# Shaping a nanobody for the WYL domain of YobV

The target is the WYL domain of YobV, an uncharacterized HTH-type transcriptional regulator from Bacillus subtilis: HTEDQKTLREKISAAIDRLLTISFTYTSASGETLLRETEPYTLVCKAGHWYLYAYCLVRNDFRFFKLNRMKDLAILHQTF

The starting binder is a 121-residue nanobody: EVQLLESGGGLVQPGGSLRLSCAASGFTLNRHFMSWVRQAPGKGPEWVSGISRRGGRTYYADSVKGRFTISRDNSKNTLYLQMNSLRAEDTAVYYCARLEVDADLNLYFYRGQGTLVTVSS

Predicted complex (target, then binder):
Amino acid sequence: HTEDQKTLREKISAAIDRLLTISFTYTSASGETLLRETEPYTLVCKAGHWYLYAYCLVRNDFRFFKLNRMKDLAILHQTF
Amino acid sequence: EVQLLESGGGLVQPGGSLRLSCAASGFTLNRHFMSWVRQAPGKGPEWVSGISRRGGRTYYADSVKGRFTISRDNSKNTLYLQMNSLRAEDTAVYYCARLEVDADLNLYFYRGQGTLVTVSS
């Protein structure tokens, strides 16, 4: 659990530092699962849960993405 | 110390143009989503425009689309707003704003002192 999220946080932090977009499969609170391509800005911890604040290129809107709902994270080599 | 300093405001006739500048210091502009926010007298703040970290994506409120252009020059640590076809309803104090996220997932704008734009005949 914690180690899996630690690895995920480290990859996301690297993408943020390098100004790179990322993709991941995301399952929303409603249960919908979709591939997301995002421009990542900030990781925030609230109540023991990690969130990514990012611009979603699919929805054209900023969103919080809960890290434990992400799968198959990939760093894309597209700057933003 | 983090500072945002807006300039370029003034009095302009309807249909006119102005270019606002925002000089940032104390942080590197290219790590942040940057916005322009305006506040007309007696009204709440209104988000106007935003721009991604390297400027690859720009965003506009419906009320200004096609008339305003946001840009940034990260080598000069400066944000710009080109305002064309100005209307009386564009009269406001314009703020350069950095989007912040706190530990409770609240979003807020850290903003400068603003620059006044008055559009009047």

The target site consists mostly of strands, which carry aromatic residues (Tyr41, Tyr51, Tyr53, Tyr55, Phe62, Phe64) alongside Glu39, Val44 and Lys46. The target's helical Ile16 and Asp17 and loop residues such as Leu19 and Phe80 also belong to it. Numbering is sequential along each chain and follows no antibody scheme.

All structures and binding effects here are computed, not measured. Each mutant is compared with its parent, the best design so far, beginning with a nanobody that has no reliable modelled position on the target.

## 1. p.Gly55Ser

Problem: Does p.Gly55Ser, in the binder's CDR2 loop, weaken or strengthen binding?

Solution: It weakens predicted binding and is dropped. Serine restricts the backbone more than glycine, but neither design docks convincingly, so the cause stays open.

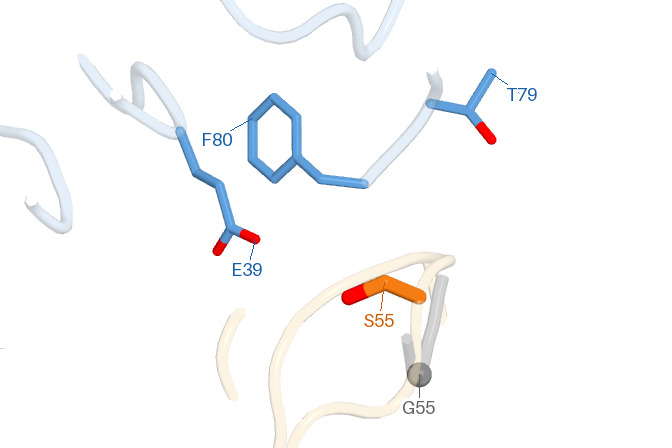
Binder p.Gly55Ser near target Glu39, Thr79 and Phe80, with the old residue gray, the new one orange and target residues blue. Only one of the repeated predictions is pictured each time, with dashes for its possible hydrogen bonds; the text follows the consensus of the predictions, so the two can differ.

## 2. p.Ser52Ile

Problem: Might p.Ser52Ile, also in CDR2, make this a weaker binder?

Solution: Yes, weaker by prediction, so Ser52 stays. A small hydrogen-bonding side chain becomes branched and greasy, though there are no dependable contacts to compare.

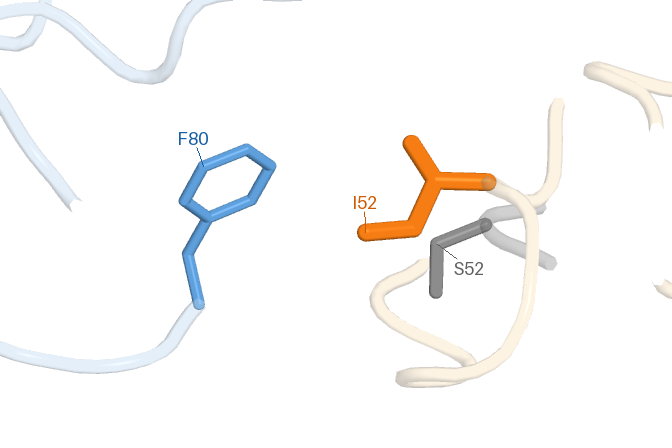
Binder p.Ser52Ile beside target Phe80, with the old binder laid onto the new pose.

## 3. p.Arg54Met

Problem: With p.Arg54Met in CDR2, would the binder hold the target more firmly?

Solution: Yes, more firmly in the model, and this mutant becomes the parent. A well-defined complex appears, with Met54 resting against target Leu19 and Phe80 and making a backbone-to-backbone hydrogen bond with Phe80. This nonpolar patch probably suits methionine better than charged arginine.

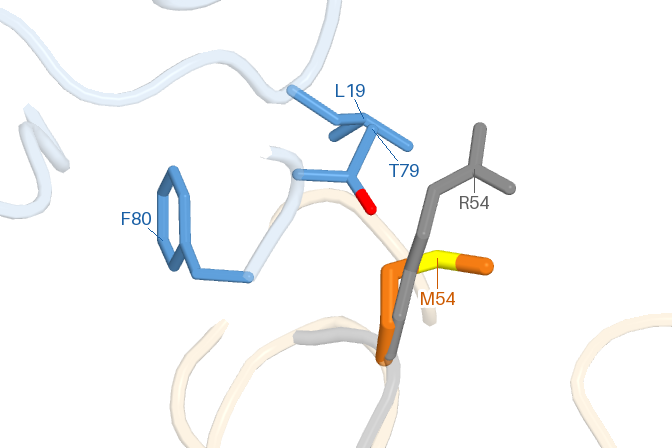
Binder p.Arg54Met near target Leu19, Thr79 and Phe80.

## 4. p.Met34Ile, p.Met54Arg, p.Ala103Pro

Problem: Do p.Met34Ile (CDR1), p.Met54Arg (CDR2) and p.Ala103Pro (CDR3) leave binding better or worse?

Solution: Worse, as predicted binding goes, and the parent stands. In the parent, Met34 has no consistent target contact and Ala103 only grazes target Val44, Cys45 and Lys46. The mutant's placement is uncertain. Losing Met54's packing is the likeliest cause, given mutant 3, but the other mutations may contribute.

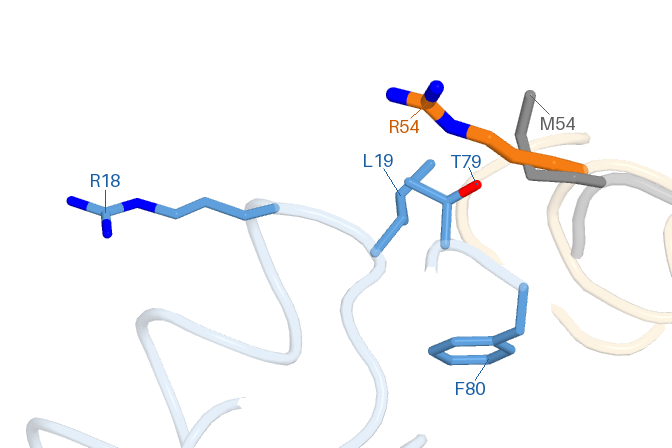
Binder p.Met54Arg near target Arg18, Leu19, Thr79 and Phe80.

## 5. p.Asp102Phe

Problem: Does p.Asp102Phe in CDR3 cost us any binding?

Solution: No, predicted binding holds, and the parent is retained. Both residues merely brush target Val44, so the added ring apparently finds little to lean on.

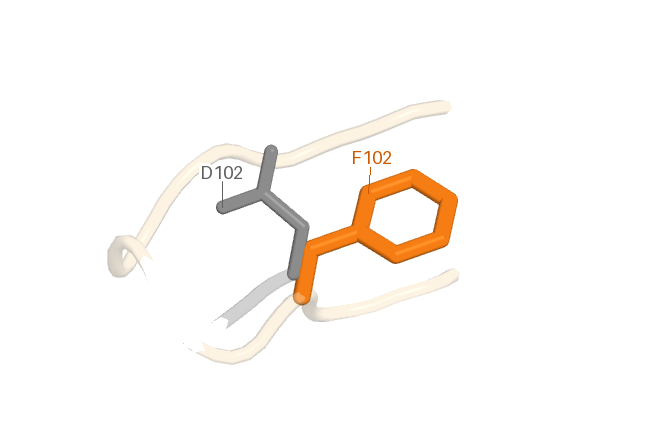
Binder p.Asp102Phe, with no target residue close enough to draw.

## 6. p.Ala103Glu

Problem: Is binding preserved, improved or reduced following p.Ala103Glu in CDR3?

Solution: Slightly reduced in the prediction, so Ala103 stays. Its light contact with target Val44, Cys45 and Lys46 gives way to an uncertain pose. Glutamate could in principle pair with that lysine, but a nearby opposite charge guarantees no gain.

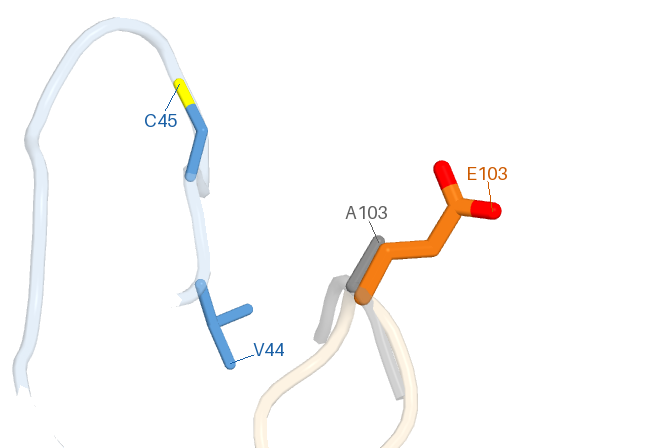
Binder p.Ala103Glu beside target Val44 and Cys45.

## 7. p.Arg57Lys

Problem: Does p.Arg57Lys in CDR2 weaken or strengthen binding?

Solution: It weakens computed binding and is not kept. Arg57 forms a salt bridge with target Glu39 and lies against target Tyr55 and Leu57, whereas the lysine mutant cannot be placed reliably. Since the charge is unchanged, arginine's reach and flat guanidinium group probably matter.

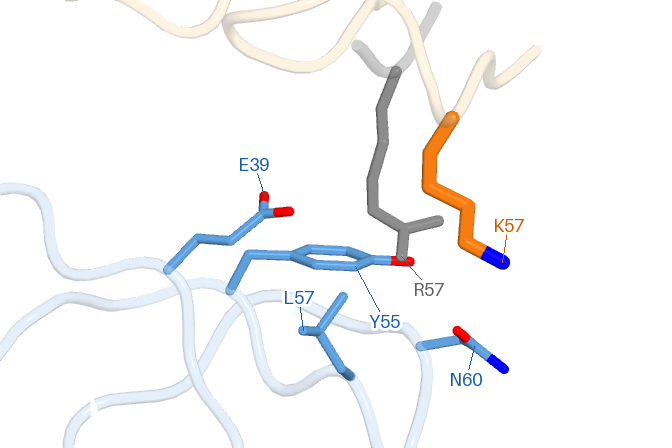
Binder p.Arg57Lys among target Glu39, Tyr55, Leu57 and Asn60.

## 8. p.Ala103Ile

Problem: Can you say whether p.Ala103Ile in CDR3 makes a weaker binder?

Solution: Not weaker, just about equivalent in the model, and the parent stays. Isoleucine skims target Val44, Cys45 and Lys46 as alanine does, suggesting room for bulk but no reward for it.

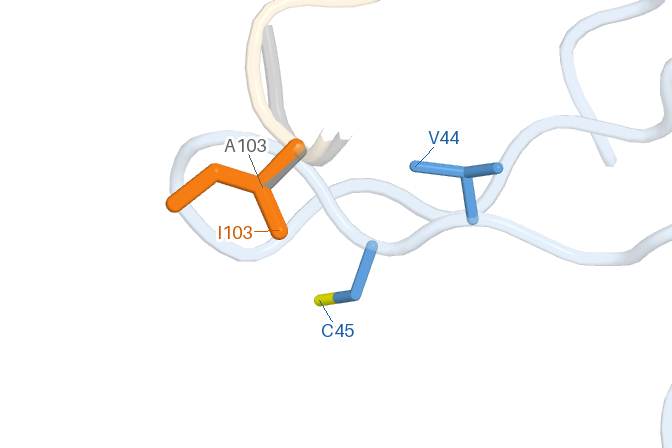
Binder p.Ala103Ile beside target Val44 and Cys45.

## 9. p.Arg31Trp, p.Arg57Met, p.Asp104Glu

Problem: Would p.Arg31Trp (CDR1), p.Arg57Met (CDR2) and p.Asp104Glu (CDR3) give a firmer hold?

Solution: No, the predicted hold is far less firm, and all three are dropped. The mutant lacks a settled pose, and its side chains cannot recreate the salt bridges from Arg31 to target Asp17 and from Arg57 to target Glu39. That plausibly matters more than changing Asp104, which hardly reaches target Lys46, but the effects cannot be separated.

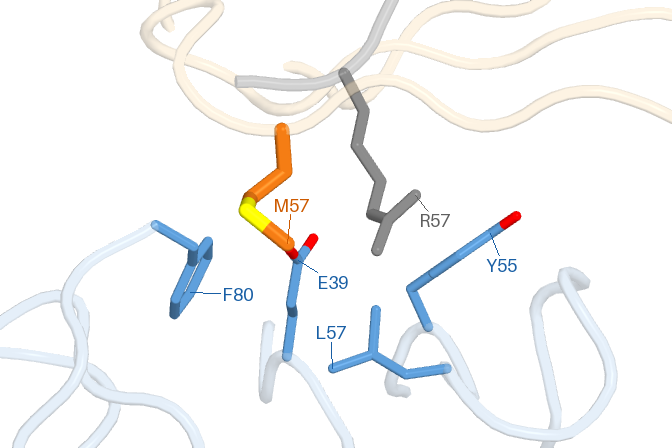
Binder p.Arg57Met among target Glu39, Tyr55, Leu57 and Phe80.

## 10. p.Tyr59Leu, p.Asn106Gln, p.Leu107Pro

Problem: Tell me, do p.Tyr59Leu (CDR2), p.Asn106Gln and p.Leu107Pro (both CDR3) leave binding better or worse?

Solution: Far better by prediction, making this the new parent. Leu59 keeps tyrosine's contact with target Tyr55, Pro107 keeps leucine's with target Tyr53 and Phe64, and position 106 still has no steady partner. Elsewhere, binder Arg57 gains packing against target Glu39, and binder Leu99 against target Phe62. Proline may stiffen CDR3 in a useful shape, but no single mutation can take the credit.

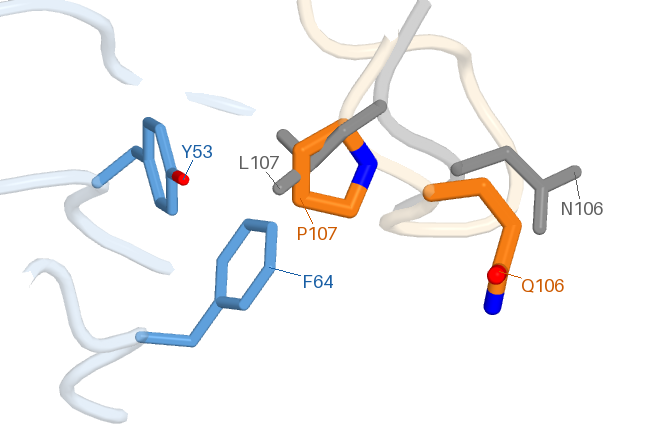
Binder p.Leu107Pro and p.Asn106Gln with target Tyr53 and Phe64.

## 11. p.Asp102Ser

Problem: Does p.Asp102Ser in CDR3 cost anything in binding?

Solution: No cost is predicted, and the parent remains. Serine, like aspartate, scarcely meets target Val44, while binder Arg31 gains packing against target Asp17 without evident benefit. Position 102 seems indifferent to the sizes and charges tried.

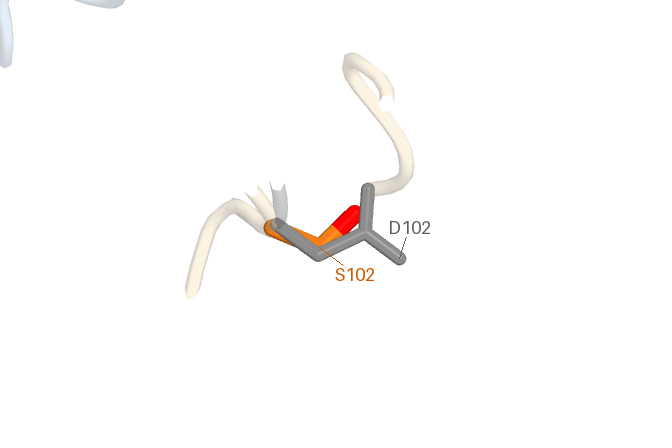
Binder p.Asp102Ser, with no target residue within drawing range.

## 12. p.Met54Asp

Problem: Following p.Met54Asp in CDR2, is binding preserved, improved or reduced?

Solution: Greatly reduced in the model, so Met54 stays. Methionine nestles against target Leu19 and Phe80, while aspartate leaves no trustworthy complex. Both charges have now fared worse here, probably because burying either against nonpolar residues is costly.

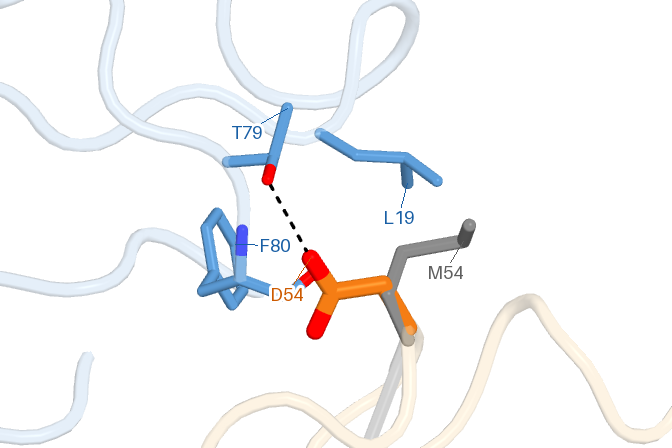
Binder p.Met54Asp near target Leu19, Thr79 and Phe80.

## 13. p.His32Lys

Problem: Does p.His32Lys in CDR1 weaken or strengthen binding?

Solution: Neither; predicted binding is steady, and the parent is kept. Both residues only graze target Tyr41. Binder Gly56 gains a backbone hydrogen bond with target Phe80, perhaps offsetting the lost packing of Met54 on that residue and of binder Val101 on target Val44.

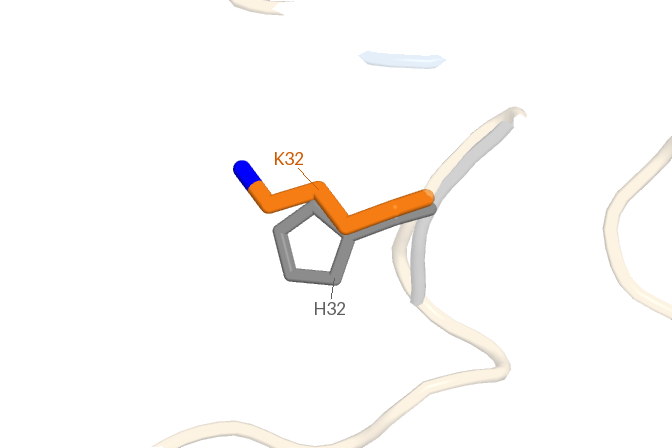
Binder p.His32Lys, with no target residue near enough to show.

## 14. p.Phe33Met, p.Arg57Phe, p.Leu105Trp

Problem: Might p.Phe33Met (CDR1), p.Arg57Phe (CDR2) and p.Leu105Trp (CDR3) make a weaker binder?

Solution: Yes, a far weaker one by computation, and none is carried forward. In the parent, Phe33 sits against target Tyr41 and Phe62, Arg57 pairs with target Glu39, and Leu105 fits among target Val44, Lys46, Tyr51 and Phe64. The mutant has no clear docking position. A lost ring, a lost salt bridge or crowding by tryptophan could each be responsible.

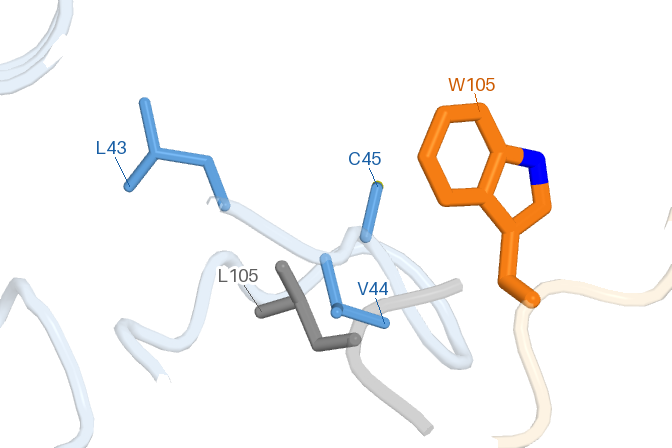
Binder p.Leu105Trp near target Leu43, Val44 and Cys45, with the old binder laid onto the new pose.

## 15. p.His32Tyr

Problem: With p.His32Tyr in CDR1, would the binder hold on more firmly?

Solution: Yes, a firmer hold is predicted, and this mutant becomes the parent. Tyrosine, like histidine, makes only glancing contact with target Tyr41, so the contacts do not explain the gain.

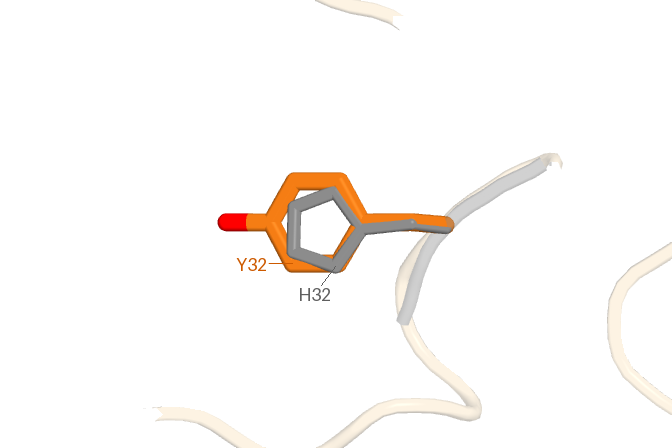
Binder p.His32Tyr, with no target residue close enough to draw.

## 16. p.Ser52Tyr, p.Gly55Trp, p.Leu99Met

Problem: Is binding better or worse after p.Ser52Tyr, p.Gly55Trp (both CDR2) and p.Leu99Met (CDR3)?

Solution: Far worse in the prediction, and the parent stands. Ser52 packs against target Phe80 and hydrogen-bonds to its backbone, Gly55 brushes the same residue, and Leu99 rests on target Tyr53 and Phe62. The mutant's pose is unresolved. Two large rings may crowd the space beside Phe80, though the methionine could also matter.

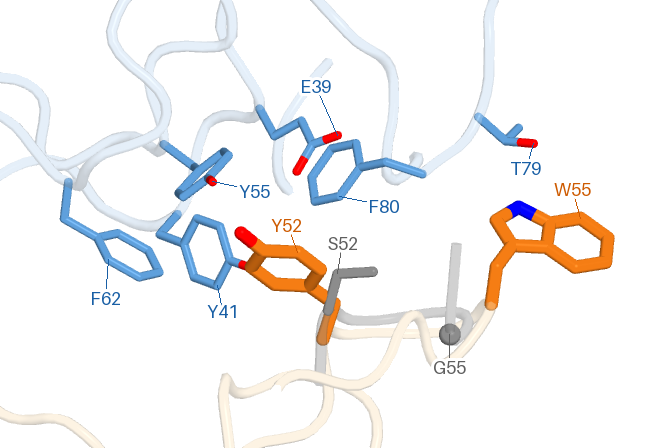
Binder p.Ser52Tyr and p.Gly55Trp among target Glu39, Tyr41, Tyr55, Phe62, Thr79 and Phe80.

## 17. p.Val101Lys

Problem: Does p.Val101Lys in CDR3 cost us any binding?

Solution: Yes, a great deal of predicted binding is lost, so Val101 stays. Valine sits among target Thr42, Val44, Tyr53 and Phe64, whereas the lysine mutant finds no convincing fit. This largely nonpolar patch probably cannot accommodate a long, charged side chain.

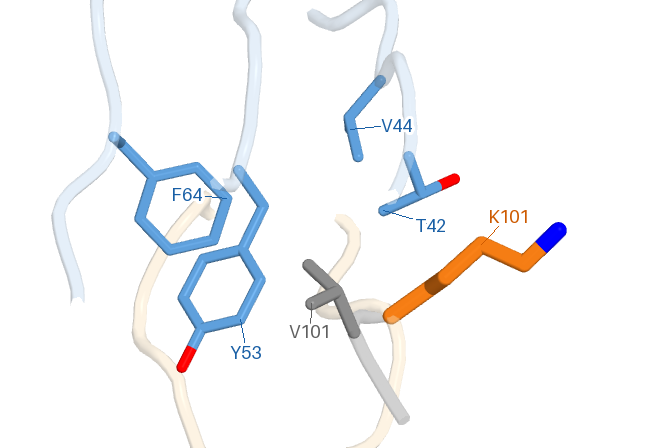
Binder p.Val101Lys among target Thr42, Val44, Tyr53 and Phe64.

## 18. p.Arg53Trp

Problem: Is binding preserved, improved or reduced by p.Arg53Trp in CDR2?

Solution: Sharply reduced in the model, and Arg53 is kept. Tryptophan retains packing against target Ile16, Leu19, Tyr41 and Phe80 and adds Pro40, but loses arginine's hydrogen bonds to the backbone of Ile16, Pro40 and Phe80. Binder Arg31 and Met54 gain contacts, while Arg57 and Leu59 lose some. Packing apparently cannot replace those hydrogen bonds.

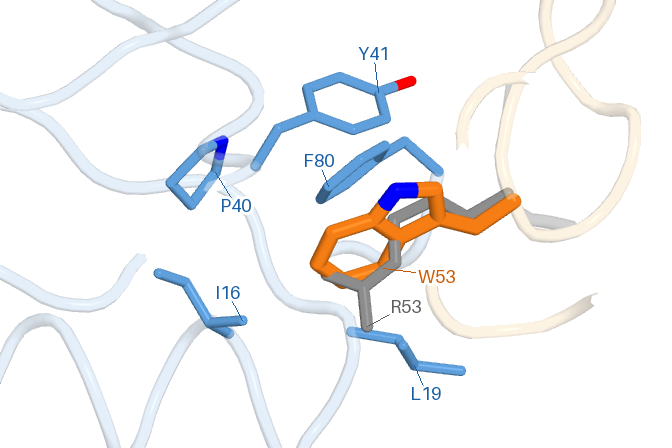
Binder p.Arg53Trp among target Ile16, Leu19, Pro40, Tyr41 and Phe80.

## 19. p.Ser52Asn

Problem: Does p.Ser52Asn in CDR2 weaken or strengthen binding?

Solution: Neither; computed binding is about level, and the parent remains. Asparagine keeps the hydrogen bond to target Phe80's backbone and trades packing there for a hydrogen bond to target Glu39. Binder Met54 gains a backbone bond, while Arg53 and Arg57 lose some contacts. These shifts may cancel, and alongside mutant 2 they suggest that position 52 prefers small polar residues.

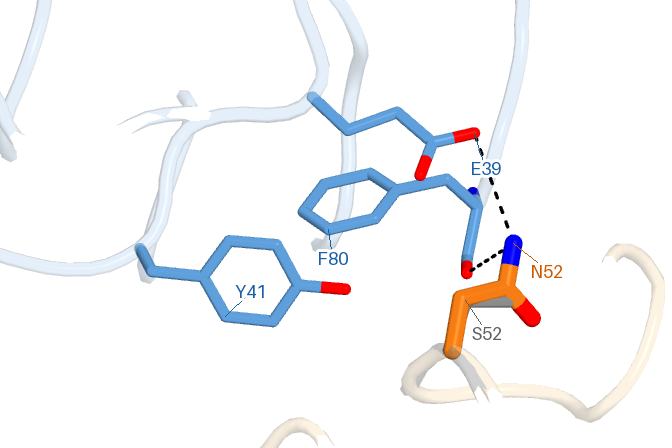
Binder p.Ser52Asn near target Glu39, Tyr41 and Phe80.

## What this target wants

The overall best is mutant 15: EVQLLESGGGLVQPGGSLRLSCAASGFTLNRYFMSWVRQAPGKGPEWVSGISRMGGRTLYADSVKGRFTISRDNSKNTLYLQMNSLRAEDTAVYYCARLEVDADLQPYFYRGQGTLVTVSS

It carries p.His32Tyr, p.Arg54Met, p.Tyr59Leu, p.Asn106Gln and p.Leu107Pro. Its interface is confidently modelled, and it is predicted to bind far better than the start.

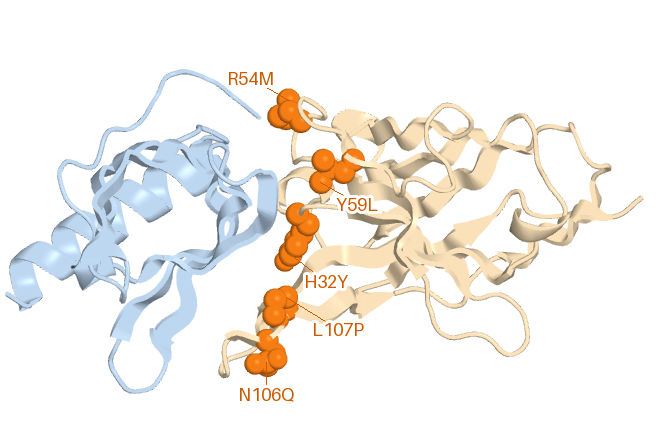
The whole final complex, with the target pale blue, the binder pale orange and side chains that differ from the start as orange spheres.

In the binder's CDR2, the predictions favor a small hydrogen-bonding residue at 52, arginine at 53 to bond with the target backbone, and nonpolar methionine at 54 against target Leu19 and Phe80. Arginine at 57 pairs with target Glu39 and joins Leu59 against target Tyr55.

In CDR3, the favored design lays nonpolar Leu99, Val101, Leu105 and Pro107 across the target's strands, around Val44, Tyr53, Phe62 and Phe64, although only Val101 is tested alone. In CDR1, Arg31 pairs with target Asp17, Phe33 meets target Tyr41 and Phe62, and tyrosine is preferred at 32 for unclear reasons.

The predictions argue against charge at binder position 54, lysine at 57 or 101, tryptophan at 53, isoleucine at 52 and probably any enlargement of Gly55. Positions 102 and 103 hardly engage the target, and nothing tried there improves predicted binding.